The target is dihydrofolate reductase.

Target sequence: MTEIIAIAAVAKNNVIGKEGKIPWYIKEDFEHFKRLTIGHSCIMGMNTYESLPTKPLPKRENIVLTFDKDYNPSGTVVRHSFKEALDHCKGKDKVFICGGASVYKLGMEVADRLEITHIDKDYDGDTYFPKIDLDKWEVSDKEDHDQYSFVSYSRKHSI

Starting minibinder: QPSMIFPYDIDEDDRKNPERLMAFLASLMKQLKNDDLSEEERRDLKEDAKYIFARIMELLEQQ

Modelled complex:
Amino acid sequence: MTEIIAIAAVAKNNVIGKEGKIPWYIKEDFEHFKRLTIGHSCIMGMNTYESLPTKPLPKRENIVLTFDKDYNPSGTVVRHSFKEALDHCKGKDKVFICGGASVYKLGMEVADRLEITHIDKDYDGDTYFPKIDLDKWEVSDKEDHDQYSFVSYSRKHSI
Amino acid sequence: QPSMIFPYDIDEDDRKNPERLMAFLASLMKQLKNDDLSEEERRDLKEDAKYIFARIMELLEQQ
């Protein structure tokens, strides 16, 4: 069974982006993202993919969601619905949901786990992470640092 | 996350490709315009940009 994981860094005021870019520069979080995702599939929206400084992400399968039927950058797997992207990932160990906001909203409906970096500072931005409903999600691990924490959430079961 | 790449996530082939390094440097230089960066974030970004620039110049001299 493929584990579906949403991964994001989120400011204290819930911002994840400004004008298509992340508004912070935290090297430890960039390394955390790489460490967790290397060797796996990453599902992202077209706007997120186009915002990457170098693309595709090295040593990861880059799965790009778009309605644009003519969009087909080299080195990517393009799919036109979230269901089609997940169907592509059947039989894999893990798949990571890497944004943006609309893809996170879809991914959180089916994700087994959230890997969230909670940044202890507000940033000005125009894009926000979906609400983490603590009736549905519980903290399963936490690694505290001075200016941020790496927090794992597991989906609660009905029992 | 919109941007998830920074100097230490680029692979061995990227490190030998001045065009890809130039694209990465351009992204870093754009991010320096963000007034919300802390002094430490700005310092780290500048150091990474200097590193990438030096690598590009080294590669272009070899061509």

All structures and binding changes here are computational predictions, not measurements.

## Candidate 1: D9L

D9L is predicted to impair binding. The binder's loop residue Asp9 rests against target Lys34 and forms a salt bridge with target Arg60. Leucine cannot pair with a positive charge, which probably explains the loss, although the variant has no reliable pose to inspect. The starting design remains the template, the best design so far, on which each new swap is made.

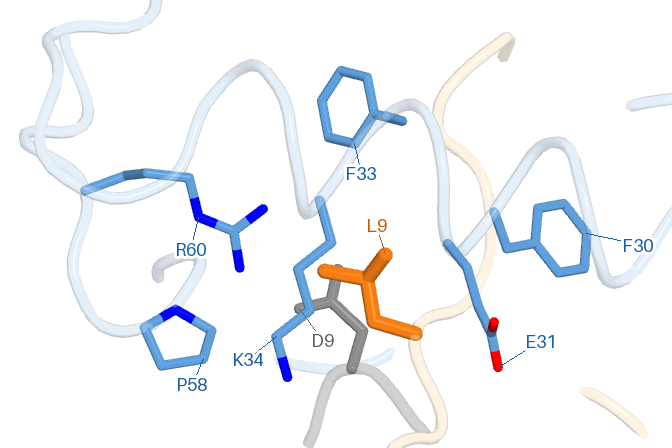
D9L, with the old side chain in gray, the new one in orange and target residues, including Lys34, Pro58 and Arg60, in blue. Throughout, dashed lines are the polar contacts of just the one model drawn; only those that persist from model to model count as bonds in the text.

## Candidate 2: Q1F, F6W, S38D

Together, Q1F, F6W and S38D leave computed binding about level. Binder Trp6 keeps the phenylalanine's contact with target Phe30 and also reaches target Ile22 and Pro53. Binder Asp38 forms a salt bridge with target Lys121, which the serine only grazes, while position 1 makes no lasting contact either way. The added contacts bring no clear benefit, and the swaps are dropped.

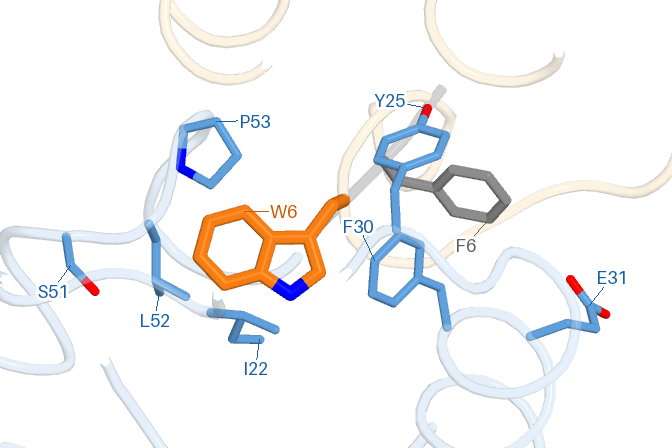
F6W among target residues including Ile22, Phe30 and Pro53.

## Candidate 3: D36Q

With D36Q, computed binding goes up. In the loop between the binder's helices, Asp36 sits close to another negative charge, target Asp124. Glutamine preserves the backbone-mediated hydrogen bonds with target Lys121 and Asp124 and the packing against target Tyr123, and now lies against Asp124 too. Relief of charge repulsion is the likely benefit. This design becomes the template.

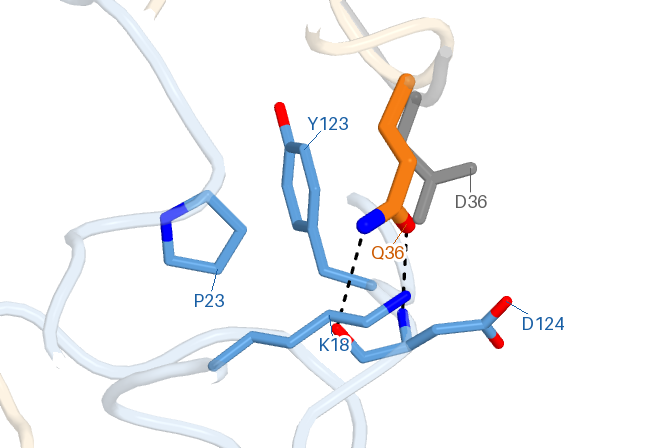
D36Q beside target Tyr123 and Asp124.

## Candidate 4: I5V, F6I, P7K

The combination of I5V, F6I and P7K underperforms in silico. All three original binder residues brush target Phe30, and Pro7 also brushes target Tyr25. Smaller hydrophobic side chains or the loss of proline's stiffness may unsettle this loop, but the variant cannot be placed with confidence, so the cause stays open. The template stands.

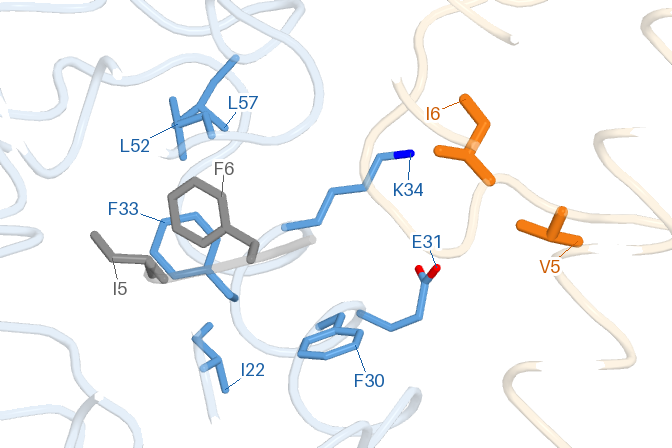
I5V and F6I laid onto the earlier pose, near target Phe30, Phe33 and Leu52.

## Candidate 5: F6S, D11A, E41P

F6S, D11A and E41P send computed binding sharply down. In the template, Phe6 grazes target Phe30, Asp11 meets target Pro58 and pairs with target Lys59, and Glu41 hydrogen-bonds to the target's Tyr25 backbone and Tyr123. No dependable pose emerges for the variant. Alanine cannot make the salt bridge, and proline could both forfeit the hydrogen bonds and distort the second helix. None of the swaps is kept.

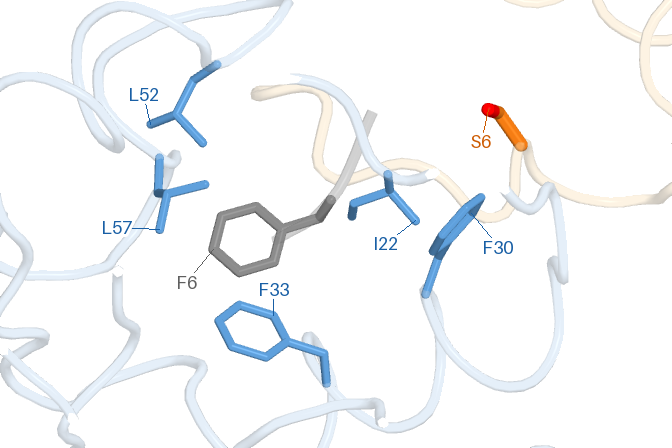
F6S overlaid on the earlier pose, with target Ile22, Phe30 and Phe33.

## Candidate 6: E41Q

E41Q is predicted to improve binding. Like the glutamate, binder Gln41 lies against target Tyr25 and hydrogen-bonds to its backbone and to target Tyr123. A neutral amide may suit this site because it can donate a hydrogen bond and costs less to withdraw from water. Elsewhere, binder Arg20 gains a bond to the backbone of target Pro56. The swap joins the template.

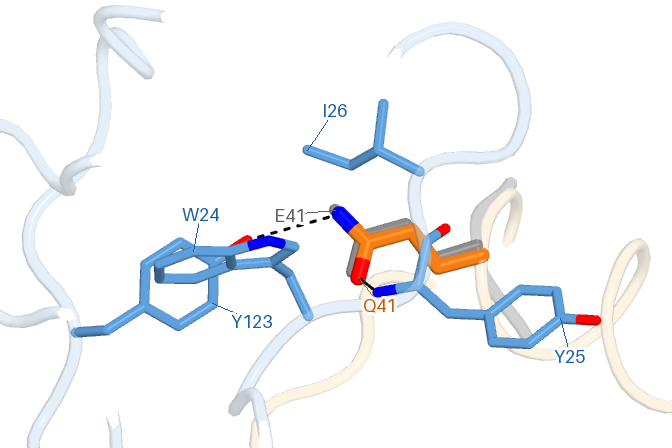
E41Q with target Trp24, Tyr25 and Tyr123.

## Candidate 7: Q31W

Q31W outperforms the template in silico. On the binder's first helix, Gln31 hydrogen-bonds to the backbone of target Ile22 and Trp24. The pose shifts, and Trp31 retains those bonds while packing against target Ile22, Tyr25 and Phe30. Its broad ring plausibly covers a hydrophobic patch that glutamine leaves underused. Trp31 is carried forward.

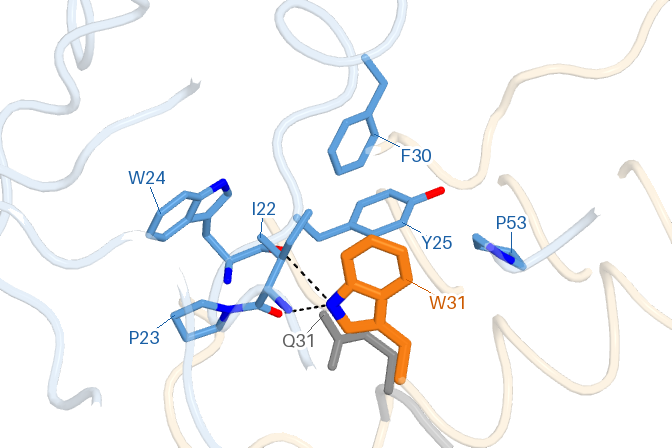
Q31W amid target Ile22, Trp24, Tyr25 and Phe30.

## Candidate 8: Y8H, L45V, F53Y

Predicted binding is essentially unchanged by Y8H, L45V and F53Y. In a shifted pose, binder position 8 trades packing against target Phe30 for a faint touch on target Glu31, and binder Trp31 loses its packing with target Ile22. Binder Val45 still reaches target Tyr25, as the leucine does, and binder position 53 stays off the interface. The template is retained.

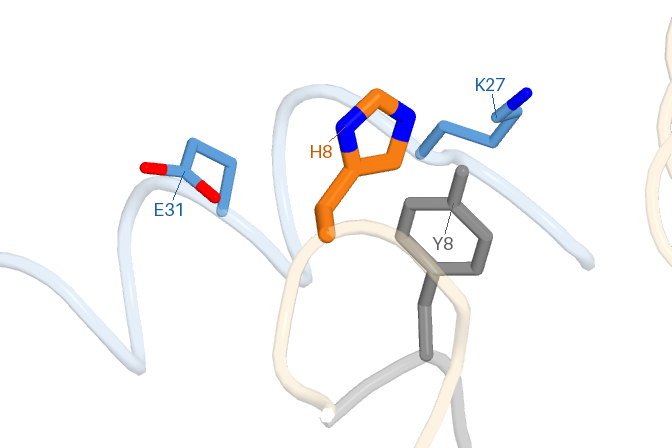
Y8H near target Lys27 and Glu31, with the old binder laid onto the new pose.

## Candidate 9: P7E

The P7E variant is predicted to bind worse. Binder Pro7 rests on target Phe30, whereas Glu7 bonds through its backbone to target Lys34. The pose moves, giving binder Met4, Ile5 and Tyr8 new contacts but breaking the salt bridge from binder Asp11 to target Lys59. The lost interactions, perhaps with a looser loop, seem to outweigh the gains. Proline stays.

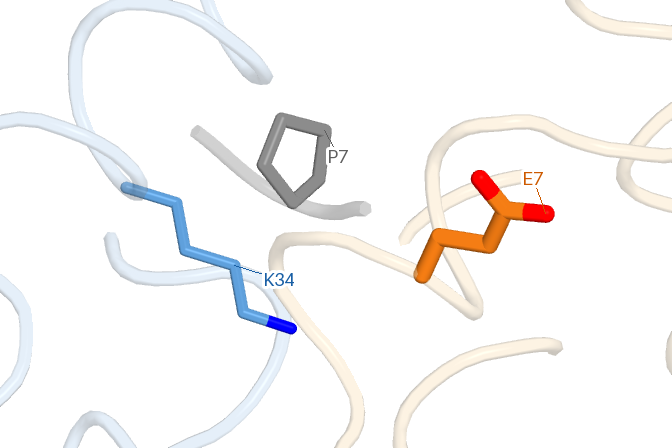
P7E and target Lys34, with the old binder superimposed on the new pose.

## Candidate 10: Y8H

On its own, Y8H makes little difference to computed binding. Binder His8 lies against target Phe30 just as the tyrosine does, suggesting that either ring serves here. The swap is not adopted.

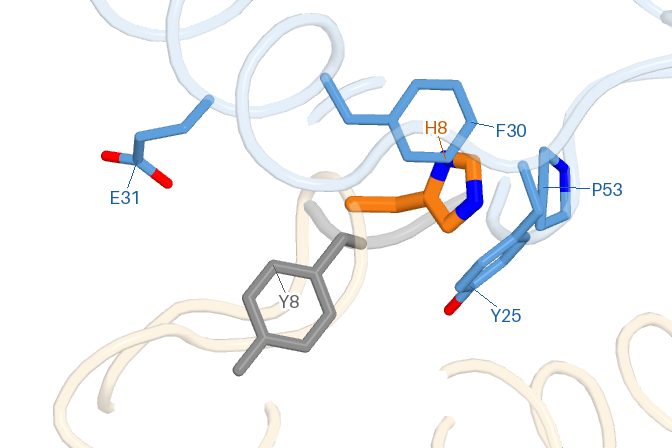
Y8H with target Tyr25, Phe30, Glu31 and Pro53.

## Candidate 11: L28H, L37F, L45F

L28H, L37F and L45F are predicted to impair binding severely. All three binder leucines contact target Tyr25, and Leu37 also meets target Trp24. A polar histidine and two bulkier rings may disrupt this hydrophobic cluster, though the variant's pose is uncertain and no single swap can be blamed. The leucines remain.

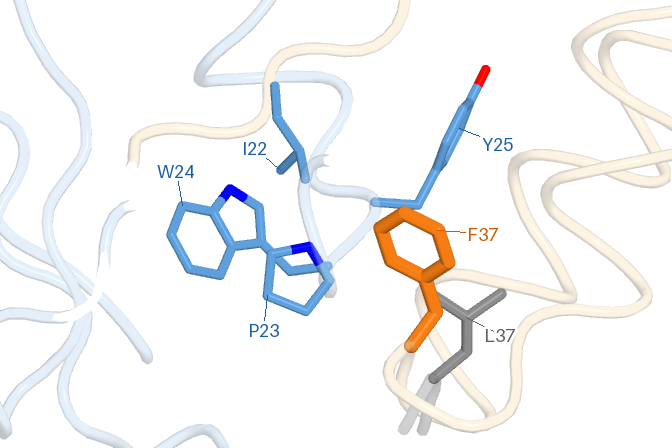
L37F laid onto the earlier pose, beside target Trp24 and Tyr25.

## Candidate 12: D44Y, L45H, D48E

Computed binding goes far down with D44Y, L45H and D48E. These positions on the binder's second helix all contact target Tyr25, with Asp48 hydrogen-bonding to it. Both aspartates also touch target Lys27, and Asp48 forms a salt bridge with it. The variant has no trustworthy pose; added bulk, lost hydrophobicity and a displaced carboxylate could each contribute. All three swaps are discarded.

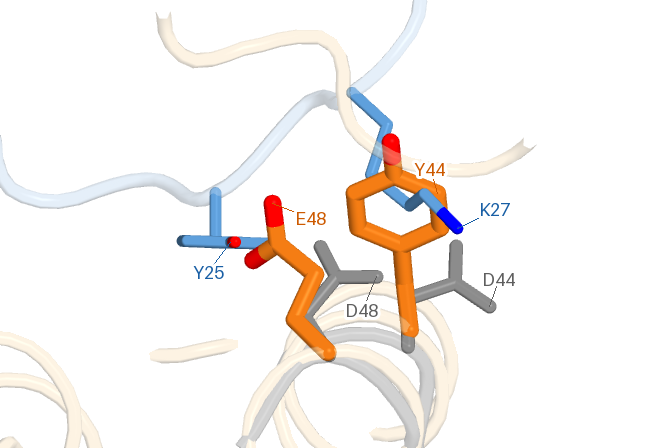
D44Y and D48E overlaid on the earlier pose, with target Tyr25 and Lys27.

## Candidate 13: I10V

I10V performs about as well as the template in silico. Binder Ile10 only skims target Lys34 and Thr54, and valine skims just Thr54, as fits a peripheral position. The salt bridge between binder Asp11 and target Lys59 disappears at no evident cost. Isoleucine is kept.

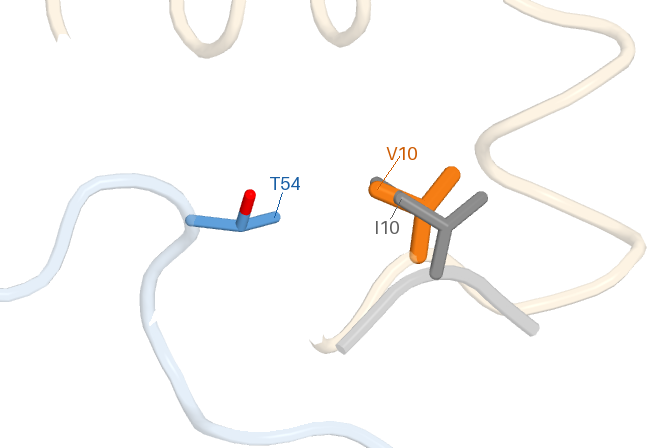
I10V next to target Thr54.

## Candidate 14: A23E, F24V, S38T

A design carrying A23E, F24V and S38T is predicted to bind better. The pose shifts, and binder Thr38 settles against target Lys121, where the serine has no stable contact. Binder Glu23 and Val24 both give up contact with target Pro53, though Val24 still meets target Thr54. Binder Tyr8 leaves target Phe30, and binder Asp11 loses its salt bridge. With mostly losses, the contacts do not readily explain the gain. All three swaps enter the template.

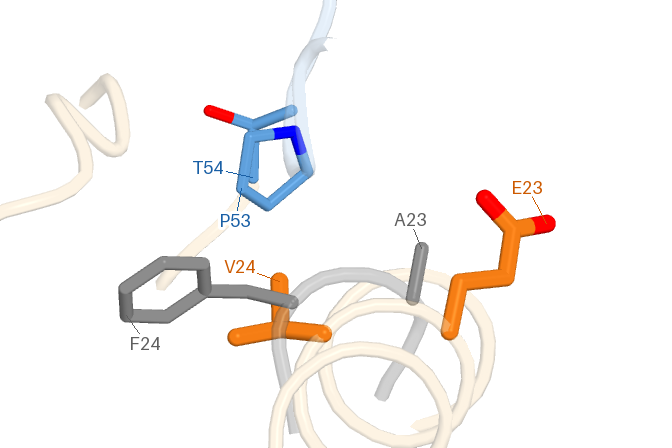
F24V and A23E near target Pro53 and Thr54.

## Candidate 15: Y8H, K30D, E61K

Computed binding rises with Y8H, K30D and E61K. Binder Asp30 forms a salt bridge with target Lys21, whereas the original lysine has no steady partner. Binder His8 loses the tyrosine's contact with target Pro53, and binder position 61 remains unengaged. In the shifted pose, binder Ser3 reaches target Phe30 and binder Met4 reaches target Phe33 and Leu52, while binder Trp31 stops packing against target Trp24. The new charge pair is a plausible contributor, but its effect is not isolated. The three swaps are carried forward.

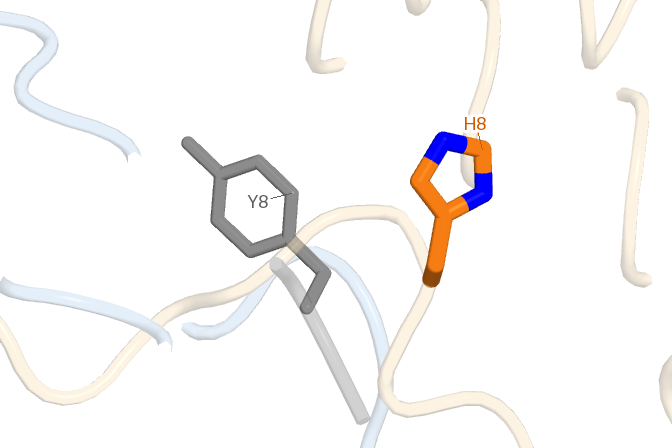
Y8H, with the old binder laid onto the new pose and no target residue near enough to draw.

## Candidate 16: D14I

D14I leaves predicted binding about where it is. The binder's loop residue Asp14 has no consistent target contact, and isoleucine only grazes target Thr54 and Pro58, apparently too lightly to matter. The template is unchanged.

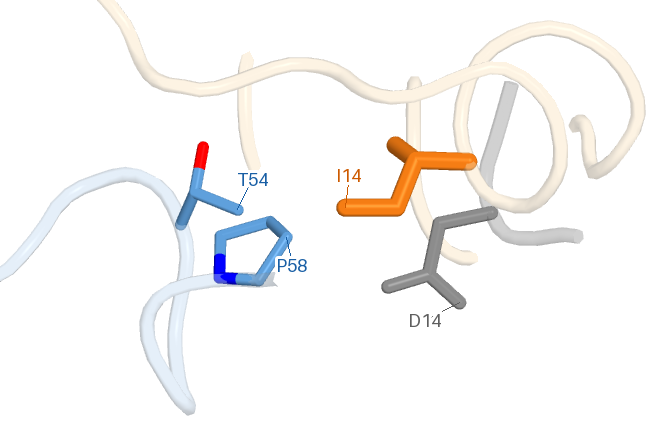
D14I with target Thr54 and Pro58.

## The resulting design

Candidate 15 is the best overall, carrying Y8H, A23E, F24V, K30D, Q31W, D36Q, S38T, E41Q and E61K. It is predicted to bind far better than the starting design, and its interface is modelled with confidence.

Final sequence: QPSMIFPHDIDEDDRKNPERLMEVLASLMDWLKNDQLTEEQRRDLKEDAKYIFARIMELLKQQ

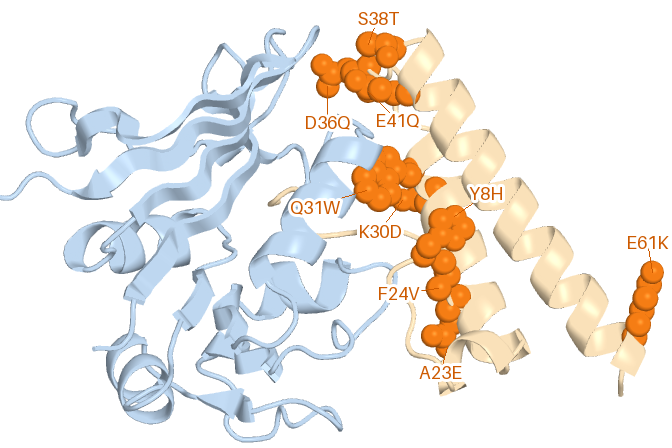
The final complex, with the target in pale blue, the binder in pale orange and side chains that differ from the start as orange spheres.

## What this target wants

The predictions favor an interface built around the target's Ile22 to Lys27 stretch, especially Tyr25. Binder position 31 benefits from tryptophan, which adds hydrophobic packing while keeping hydrogen bonds to the target backbone. Neutral amides do better than acids at binder positions 36 and 41, near target Asp124 and Tyr123. Each of these preferences rests on a single swap.

Grouped swaps suggest, less firmly, keeping aliphatic side chains at binder positions 28, 37 and 45 and aspartates at 44 and 48. Acids appear well placed at binder position 9, facing target Arg60, and probably at 30, facing target Lys21. In the final pose, binder Pro2, Met4, Ile5 and Phe6 also cover a largely hydrophobic surface that includes target Phe30, Phe33 and Leu52.

The predictions argue against leucine at binder position 9 and glutamate at 7, and counsel caution with proline in the second helix or new rings in the leucine cluster. They give no reason to chase contacts for their own sake, since several candidates add them without improving computed binding.